Client: What stands out to me is a tyrosine near the start of the target chain, its ring able both to pack and to hydrogen-bond. The target is a DnaB-like helicase N-terminal domain-containing protein from Mycoplasmatota, possibly just one domain of it, and the binder is a nanobody.

Target: MAKVLPYHREAEQSVLGIIFLDPKEIVSVIDQLNQEDFFEQGHGLIFSAMKDLFQENLKIDYASVAARLEQTQNLERAGGKKYLFQLA

Starting nanobody: QVQLQESGGGLVQAGGSLRLSCKASGITGDPRYLTWYRQAPGKERELVALIIGGRAALTVDSVKGRFTISRDNVQNTVYLEMNNLKPEDTAVYYCNALYEVDLRDYWGQGTQVTVSS

Predicted starting complex, target first:
Amino acid sequence: MAKVLPYHREAEQSVLGIIFLDPKEIVSVIDQLNQEDFFEQGHGLIFSAMKDLFQENLKIDYASVAARLEQTQNLERAGGKKYLFQLA
Amino acid sequence: QVQLQESGGGLVQAGGSLRLSCKASGITGDPRYLTWYRQAPGKERELVALIIGGRAALTVDSVKGRFTISRDNVQNTVYLEMNNLKPEDTAVYYCNALYEVDLRDYWGQGTQVTVSS
């Protein structure tokens, strides 16, 4: 069970949302933040997908992140397509 | 026990600037998240800026280019520089921190910012 208060959820959502809005922002956090640093498992999975896409020189957006999460069978654990779209 | 204390709020005319401070006391250690939120009367609290890990500072679109979050590690103080203030920035501003040592959220009491037209 996660040991965090609800407000960490908002901070984590904001990090992911900022990257969706401007994918270049991942450069400023990629060396500072790992999947394990997210208290919400789903947020960590989304960030890991973004990091993988970045390292592979692929576009980071709703469609590519959703596809990557589906390929790794993590889409539902990440909150599903609806939740992912709301973050974007 | 960590305690956070905001200061620097006040009344300012539109277009003006303020710098908010959030000083941490107690056993702080390394922070994971350092965040500024604001809450206007009758509205839900919203995040405005954060620092993740050691140095990654991010701001939300509504204040991008106008607000800057920064940290002084020696003074254990987080700042929010607010420039080109608008009446819609009027709110109580809260700092929030999560520390690696105990993985708990800490909140300040809030500081009022009022921007007159």
């Amino acid at each position: 069970m996660a040991k965090v208060l609800p407000y960490h959820r908002e901070a984590e959502q904001s990090v992911l949302g900022i990257i969706f809005l401007d994918p270049k922002e991942i450069v400023s956090v990629i060396d500072q933040l790992n999947q394990e640093d997210f208290f919400e498992q789903g947020h960590g999975l989304i960030f890991s997908a973004m990091k993988d896409l970045f390292q592979e020189n692929l576009k980071i957006d709703y469609a590519s992140v959703a596809a990557r999460l589906e390929q790794t069978q993590n889409l539902e654990r990440a909150g599903g397509k609806k939740y992912l779209f709301q973050l974007a | 026990q960590v305690q956070l204390q905001e200061s620097g709020g006040g009344l300012v005319q539109a277009g003006g600037s303020l710098r908010l401070s959030c000083k941490a006391s107690g056993i702080t250690g390394d922070p994971r998240y350092l965040t500024w939120y604001r809450q206007a009367p009758g509205k839900e609290r919203e995040l405005v800026a954060l620092i993740i890990g050691g140095r990654a500072a991010l701001t939300v679109d509504s204040v991008k280019g106008r607000f800057t979050i920064s940290r002084d590690n020696v003074q254990n103080t987080v700042y929010l520089e607010m420039n080109n203030l608008k009446p819609e920035d009027t709110a109580v501003y809260y700092c929030n921190a999560l520390y690696e040592v105990d993985l708990r959220d800490y909140w300040g009491q809030g500081t009022q910012v009022t921007v007159s037209s």

Consultant: That is target Tyr7, numbering sequentially along each chain, nanobody included. All structures and outcomes here are model predictions, untested by experiment. Each variant is compared with the template, the best design so far. For now that is the starting nanobody, which has no reliable pose on the target.

Client: How does the nanobody fare with Tyr33Ile/Leu50Tyr/Gly54Arg, in CDR1 and CDR2?

Consultant: With no pose, the old residues have no known partners. The variant is disfavored by the calculation and has no dependable placement either.

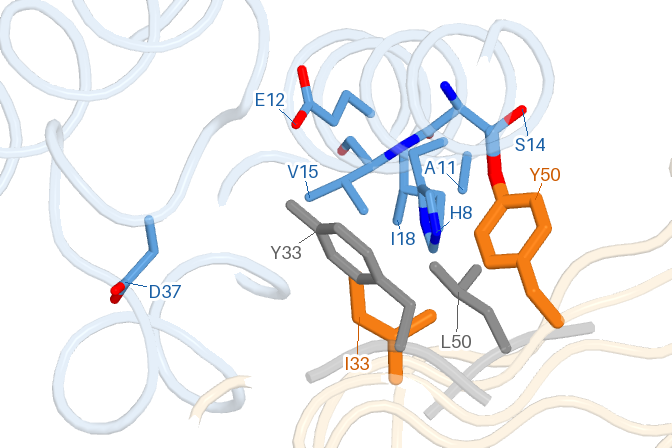
Tyr33Ile/Leu50Tyr near target Ala11, Glu12 and Val15, with old side chains gray, new ones orange and target residues blue. Throughout, dashed lines are the polar contacts of just the one model drawn; the text follows the consensus of the predictions, so the two can differ.

Client: What about Ala56Tyr/Leu98Thr/Leu103Tyr, in CDR2 and CDR3?

Consultant: Predicted binding is weaker. Adding aromatic rings to both loops leaves the pose unresolved.

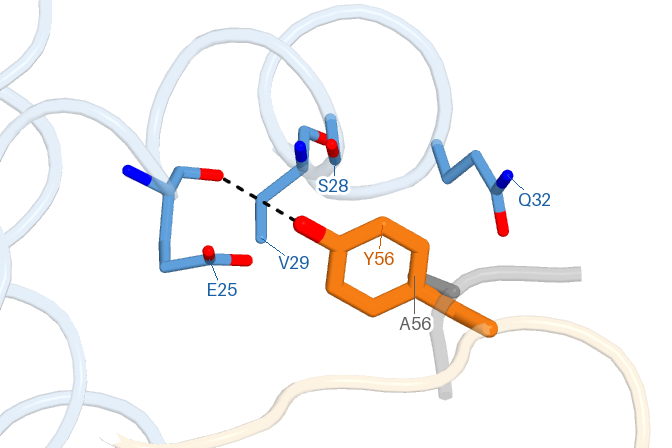
Ala56Tyr near target Ser28, Val29 and Gln32.

Client: And Leu98Ile/Arg104Glu, both in CDR3?

Consultant: The pair is predicted to be harmless but brings no gain, so the template stays. Despite the charge reversal, no clear binding mode appears.

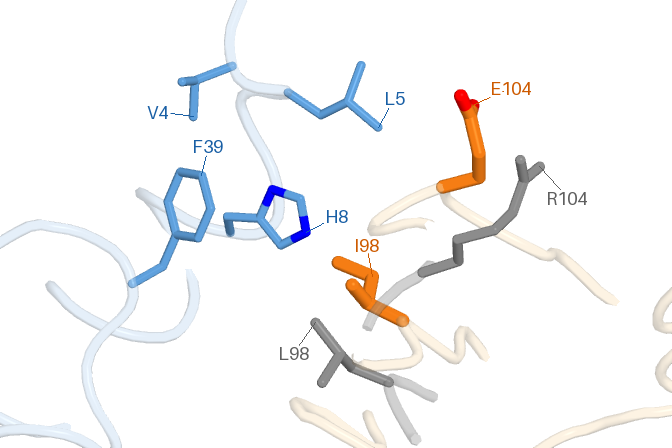
Leu98Ile/Arg104Glu near target Leu5, His8 and Phe39.

Client: Suppose each CDR gets a hydrophobic replacement, with Arg32Val/Leu58Trp/Leu103Ile?

Consultant: That is expected to hurt. The extra nonpolar surface finds no definite place on the target.

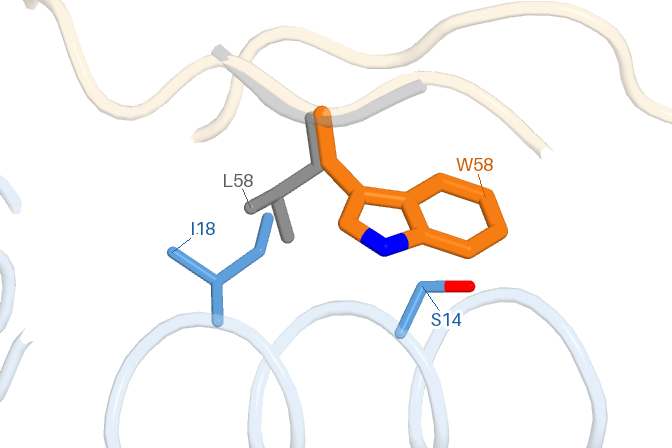
Leu58Trp near target Ser14 and Ile18, with the old binder laid onto the new pose.

Client: Tyr33Lys/Gly54Phe/Arg55Ile moves a positive charge from CDR2 to CDR1. What happens?

Consultant: This variant is predicted to bind more weakly. Its placement is too uncertain to say why.

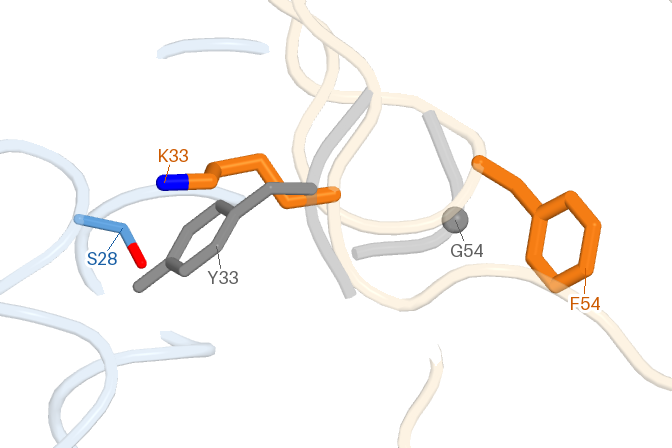
Tyr33Lys/Gly54Phe near target Ser28, with the old binder laid onto the new pose.

Client: How about Arg32Met/Gly54Asn/Leu58Phe?

Consultant: The combination is predicted to be harmful. It removes a charge from CDR1 and adds bulk to CDR2, but yields no trustworthy contacts to interpret.

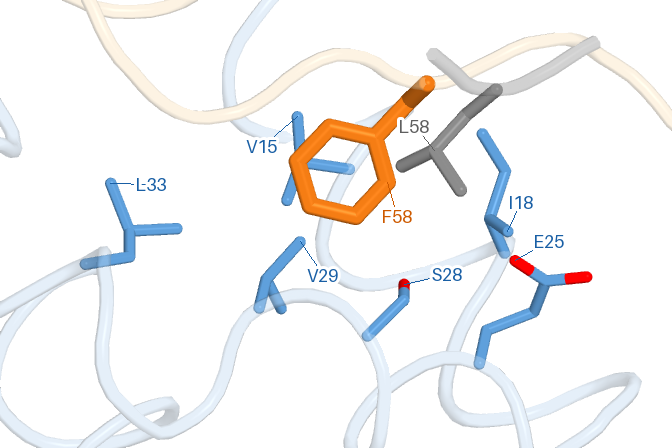
Leu58Phe near target Val15, Ile18 and Val29.

Client: Leu50Trp/Gly54Asp/Leu103Ser?

Consultant: Predicted binding is weaker, with no settled pose. Every replacement of binder Gly54 has come in a losing variant, so glycine's flexibility may matter, though other mutations always accompany it.

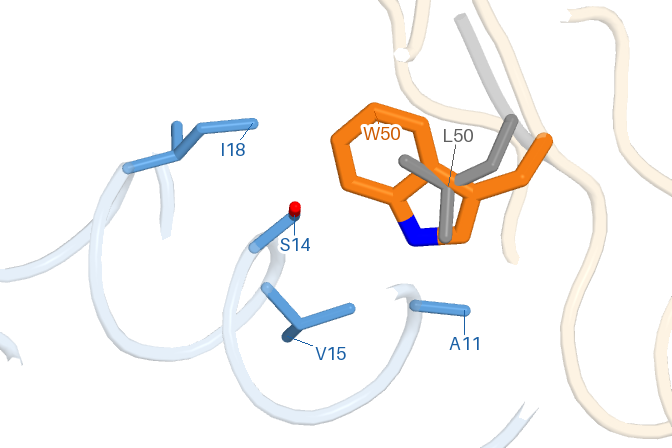
Leu50Trp near target Ala11, Ser14, Val15 and Ile18.

Client: What if Leu58Trp is paired with a CDR3 mutation, as Leu58Trp/Asp105Thr?

Consultant: The calculation disfavors it, and the nanobody remains unplaced. Aromatic rings at binder position 58 have not paid off in any combination.

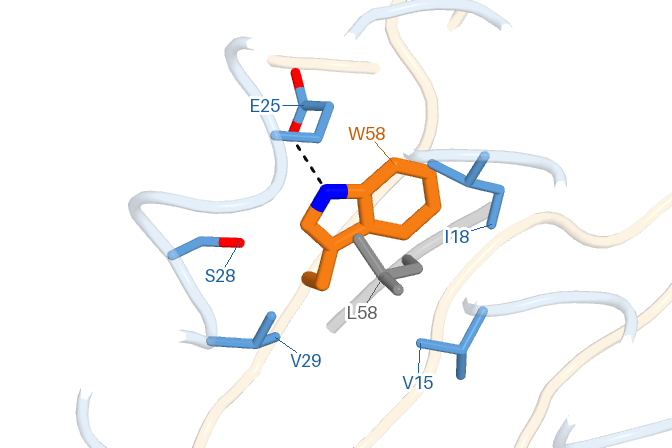
Leu58Trp near target Val15, Ile18, Glu25 and Val29.

Client: Ile52Ala/Leu58Val shrinks side chains in CDR2. How does that go?

Consultant: It is expected to hurt. Smaller side chains offer less surface to bury, but without a pose that explanation is a guess.

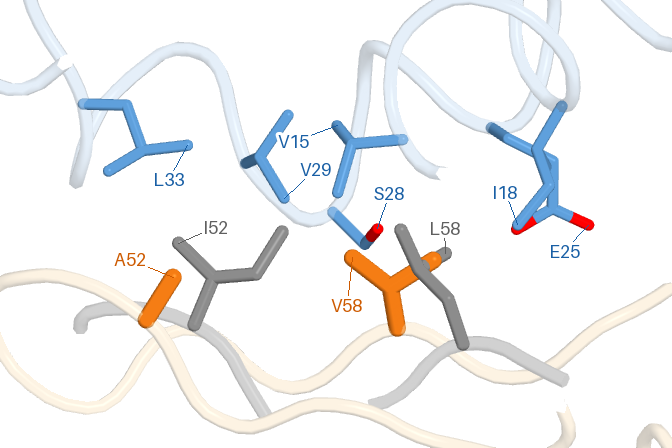
Ile52Ala/Leu58Val near target Val15, Ile18, Val29 and Leu33.

Client: What comes of Tyr33Glu/Glu100Asp/Leu103Glu, in CDR1 and CDR3?

Consultant: The old residues still have no assignable partners. This set is predicted to be helpful and becomes the template. A credible pose appears, with binder Glu103 resting against target Phe39 and binder Asp100 grazing it. Binder Glu33 lies against target Glu12, an awkward meeting of like charges, so the contacts do not readily explain the gain.

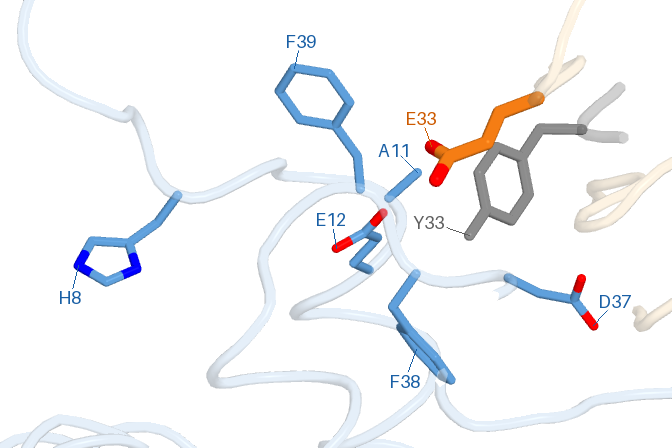
Tyr33Glu near target His8, Ala11, Glu12 and Phe39.

Client: From there, what about Glu33Tyr/Gly53Arg/Leu98Ile?

Consultant: Binder Glu33 sits by target Glu12, Gly53 in CDR2 only brushes target Asp37, and Leu98 contacts target Arg9 and Phe39. The variant is predicted to bind much more tightly and is the new template.

The restored Tyr33 packs against target Ala11, Glu12 and Leu33. Arg53 forms a salt bridge with target Asp37 and leans on target Gln32, hydrogen-bonding to its backbone, while Ile98 meets target His8. The interface also rearranges: binder Arg32 gives up backbone hydrogen bonds to target Glu36 and Phe38 and gains target Leu33, binder Tyr37 reaches target Tyr7, and binder Ile52 reaches target Val29. Relieving repulsion and pairing opposite charges probably both contribute, though no mutation is isolated.

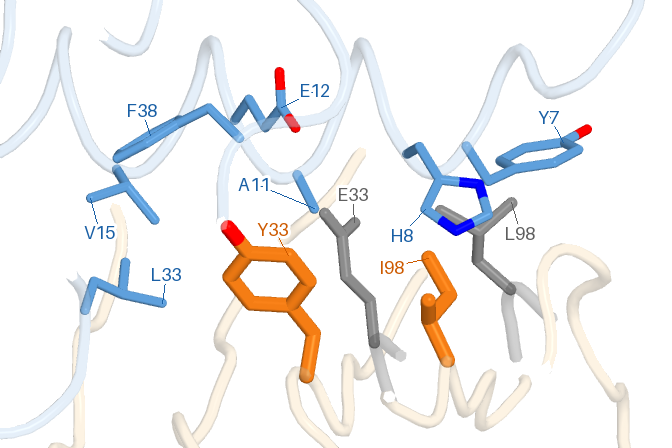
Glu33Tyr/Leu98Ile near target His8, Ala11, Glu12 and Leu33.

Client: Ala56Val/Arg104Lys looks conservative. What is the prediction?

Consultant: Binder Ala56 nestles against target Ser28 and Val29, and Arg104 skims target Leu5 and His8. Predicted binding is far weaker. Val56 adds contact with target Gln32, but binder Ile52 and Arg53 stop packing on that residue, and Lys104 has no steady partner. The branched valine may displace its neighbors from this helix.

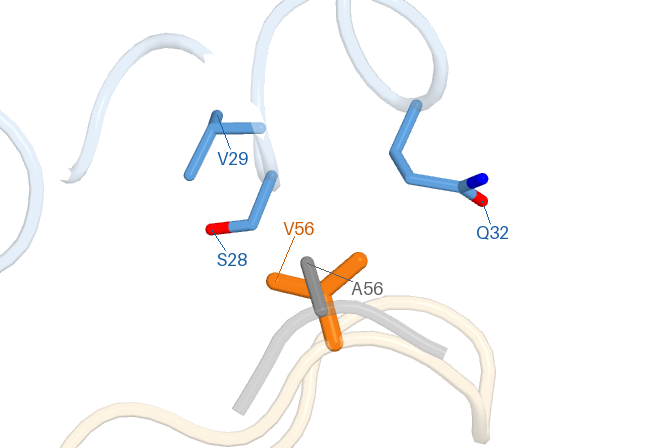
Ala56Val near target Ser28, Val29 and Gln32.

Client: And aspartates in CDR2, with Leu50Asp/Arg55Asp?

Consultant: Binder Leu50 lightly touches target Ala11, Val15 and Ile18, while Arg55 lies on target Gln32. The pair is predicted to be very harmful, and no reliable pose survives. A carboxylate is probably costly beside that nonpolar patch, and the mainly acidic site may also resist the charge reversal at binder position 55.

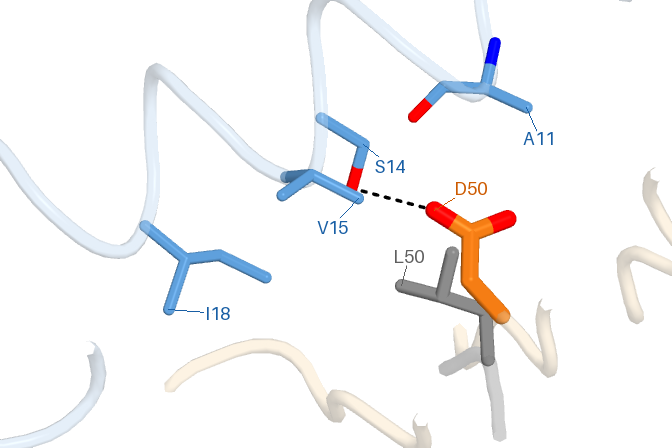
Leu50Asp near target Ala11, Ser14, Val15 and Ile18.

Client: What does Arg32Lys/Ala56Val/Asn96Tyr do?

Consultant: Binder Arg32 packs against target Leu33 and Asp37 and hydrogen-bonds to the Asp37 backbone. Ala56 rests on target Ser28 and Val29, and Asn96 in CDR3 grazes target Tyr7. The calculation disfavors this variant.

Lys32 keeps the hydrogen bond but loses the packing on Asp37. Tyr96 settles against target Tyr7 and His8, bonding to the His8 backbone, and binder Tyr37 gains hydrogen bonds to target Tyr7 and Glu10. However, Val56 loses target Val29, and binder Ile52 again leaves target Gln32. Poorer CDR2 packing may outweigh the new bonds.

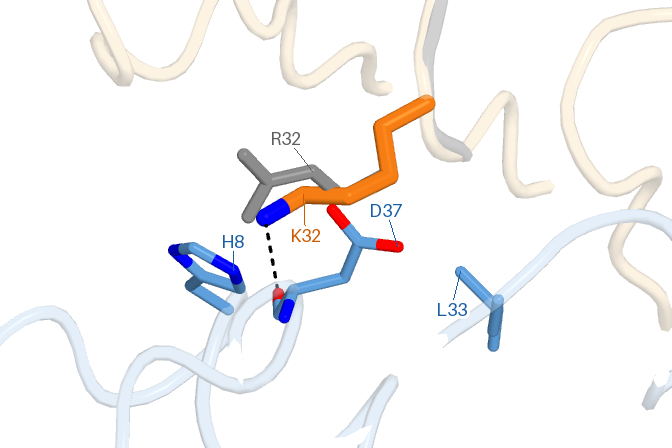
Arg32Lys near target His8, Leu33 and Asp37.

Client: How about Tyr33Arg/Thr59Val?

Consultant: Binder Tyr33 covers target Ala11, Glu12 and Leu33, while Thr59 in CDR2 just reaches target Ile18. This is expected to hurt badly, and the pose becomes unreliable. Arginine could in principle pair with Glu12, but this partly nonpolar spot seems to suit a ring better. Thr59Val may share the blame.

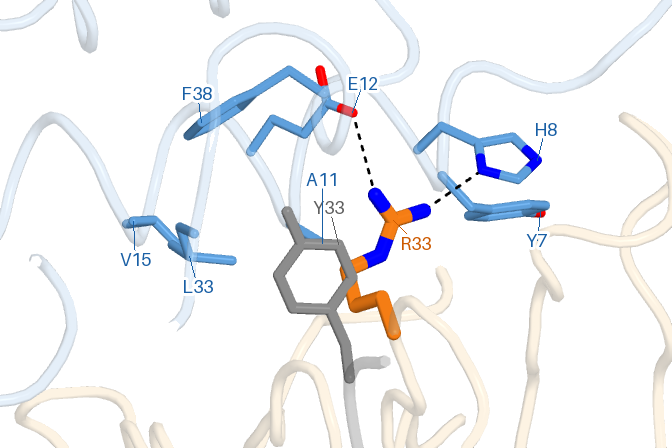
Tyr33Arg near target Ala11, Glu12, Val15 and Leu33.

Client: And Arg32Asn/Ala56Pro?

Consultant: Binder Arg32 holds target Leu33 and Asp37, and Ala56 sits on target Ser28 and Val29. The variant is predicted to bind far more weakly, with no dependable placement. Asparagine may be too short to stand in for arginine, and proline could distort CDR2.

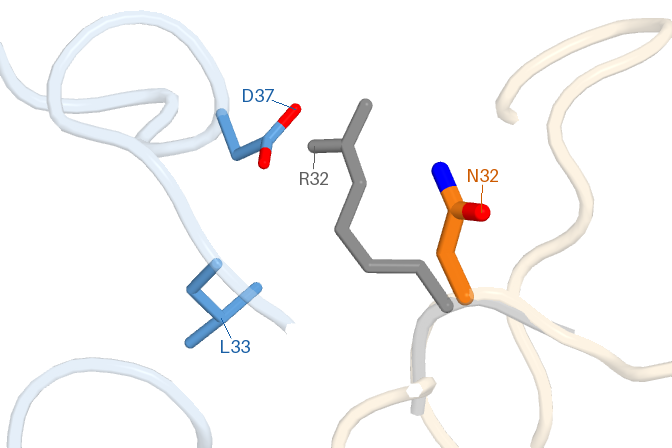
Arg32Asn near target Leu33 and Asp37, with the variant laid onto the earlier design's pose.

Client: What is the effect of Ala57Asn/Val101Glu?

Consultant: Binder Ala57 in CDR2 only brushes target Glu25, and Val101 in CDR3 has no steady partner. Predicted binding is stronger, so this becomes the template. Asn57 grazes target Glu25 and Ser28, and Glu101 makes no lasting contact. Polar side chains may suit these peripheral positions, but the contacts do not explain the gain.

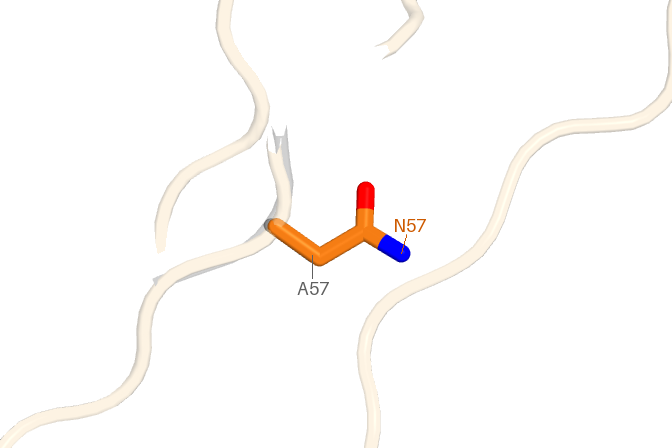
Ala57Asn, with no target residue close enough to be drawn.

Client: And Arg53His/Ile98Asn/Asp102Asn?

Consultant: Binder Arg53 grips target Gln32 and Asp37, Ile98 packs against target Tyr7 and His8, and Asp102 skims target His8. The calculation strongly disfavors the change. His53 hydrogen-bonds to Asp37 but loses the salt bridge and the hold on Gln32. Asn98 keeps only His8, and Asn102 has no steady contact. Binder Arg32 and Tyr33 also leave target Leu33, and binder Tyr37 leaves target Tyr7. A short, mostly neutral histidine and a polar asparagine probably cannot anchor the site as arginine and isoleucine do.

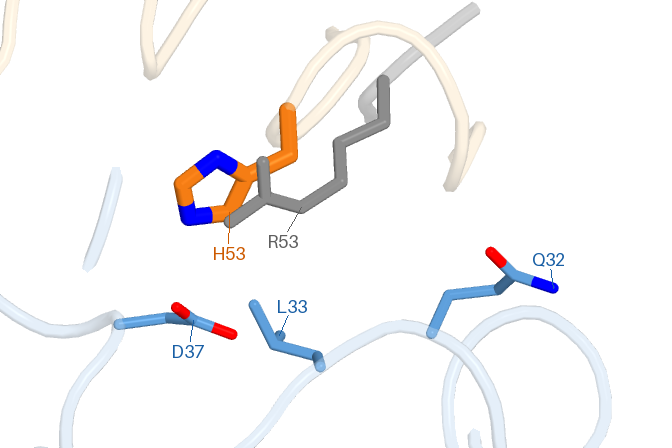
Arg53His near target Gln32, Leu33 and Asp37.

Client: Which design is best overall?

Consultant: The current template, carrying Gly53Arg/Ala57Asn/Leu98Ile/Glu100Asp/Val101Glu/Leu103Glu, with Tyr33 back as it began. Its modelled interface is confident, and its predicted binding is far stronger than that of the starting nanobody.

Final nanobody: QVQLQESGGGLVQAGGSLRLSCKASGITGDPRYLTWYRQAPGKERELVALIIRGRANLTVDSVKGRFTISRDNVQNTVYLEMNNLKPEDTAVYYCNAIYDEDERDYWGQGTQVTVSS

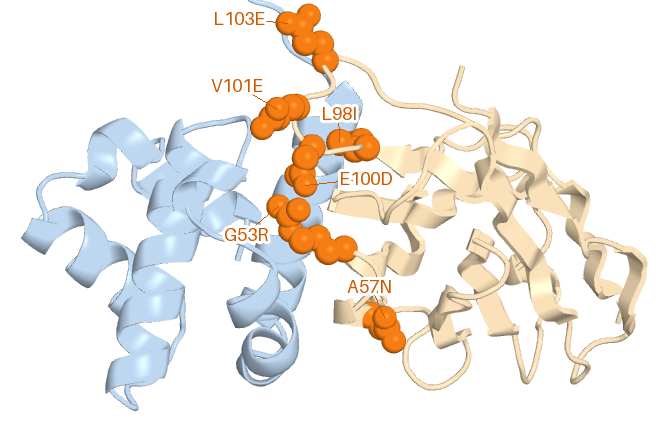
The whole final complex, with the target pale blue, the binder pale orange and side chains that differ from the start as orange spheres.

Client: So what does this target want from a binder?

Consultant: The predictions favor nonpolar packing on its helices, bordered by positive charges that meet its acids. Binder Ile52 and Leu58 together cover target Val15, Ile18, Val29 and Leu33, with a small Ala56 against target Ser28 and Val29. Binder position 33 does best with tyrosine, over target Ala11 and Leu33, and positions 32 and 53 with arginines reaching target Asp37.

Target Tyr7 is surrounded by binder Ile98 and Asp105 and by the framework's Tyr37, Arg45 and Trp107. Arg45 also forms a salt bridge with target Glu10, as framework Lys64 does with target Asp22 and Glu25, though these framework residues are never varied.

Because the mutations come in groups, single-position lessons are inferences. The predictions favor keeping leucine at binder positions 50 and 58 and glycine at 54, and placing polar residues at the periphery, as at 57 and 101. They argue against enlarging Ala56, shortening Arg32 or Arg53, putting a charge in place of Tyr33, or bringing acids into CDR2.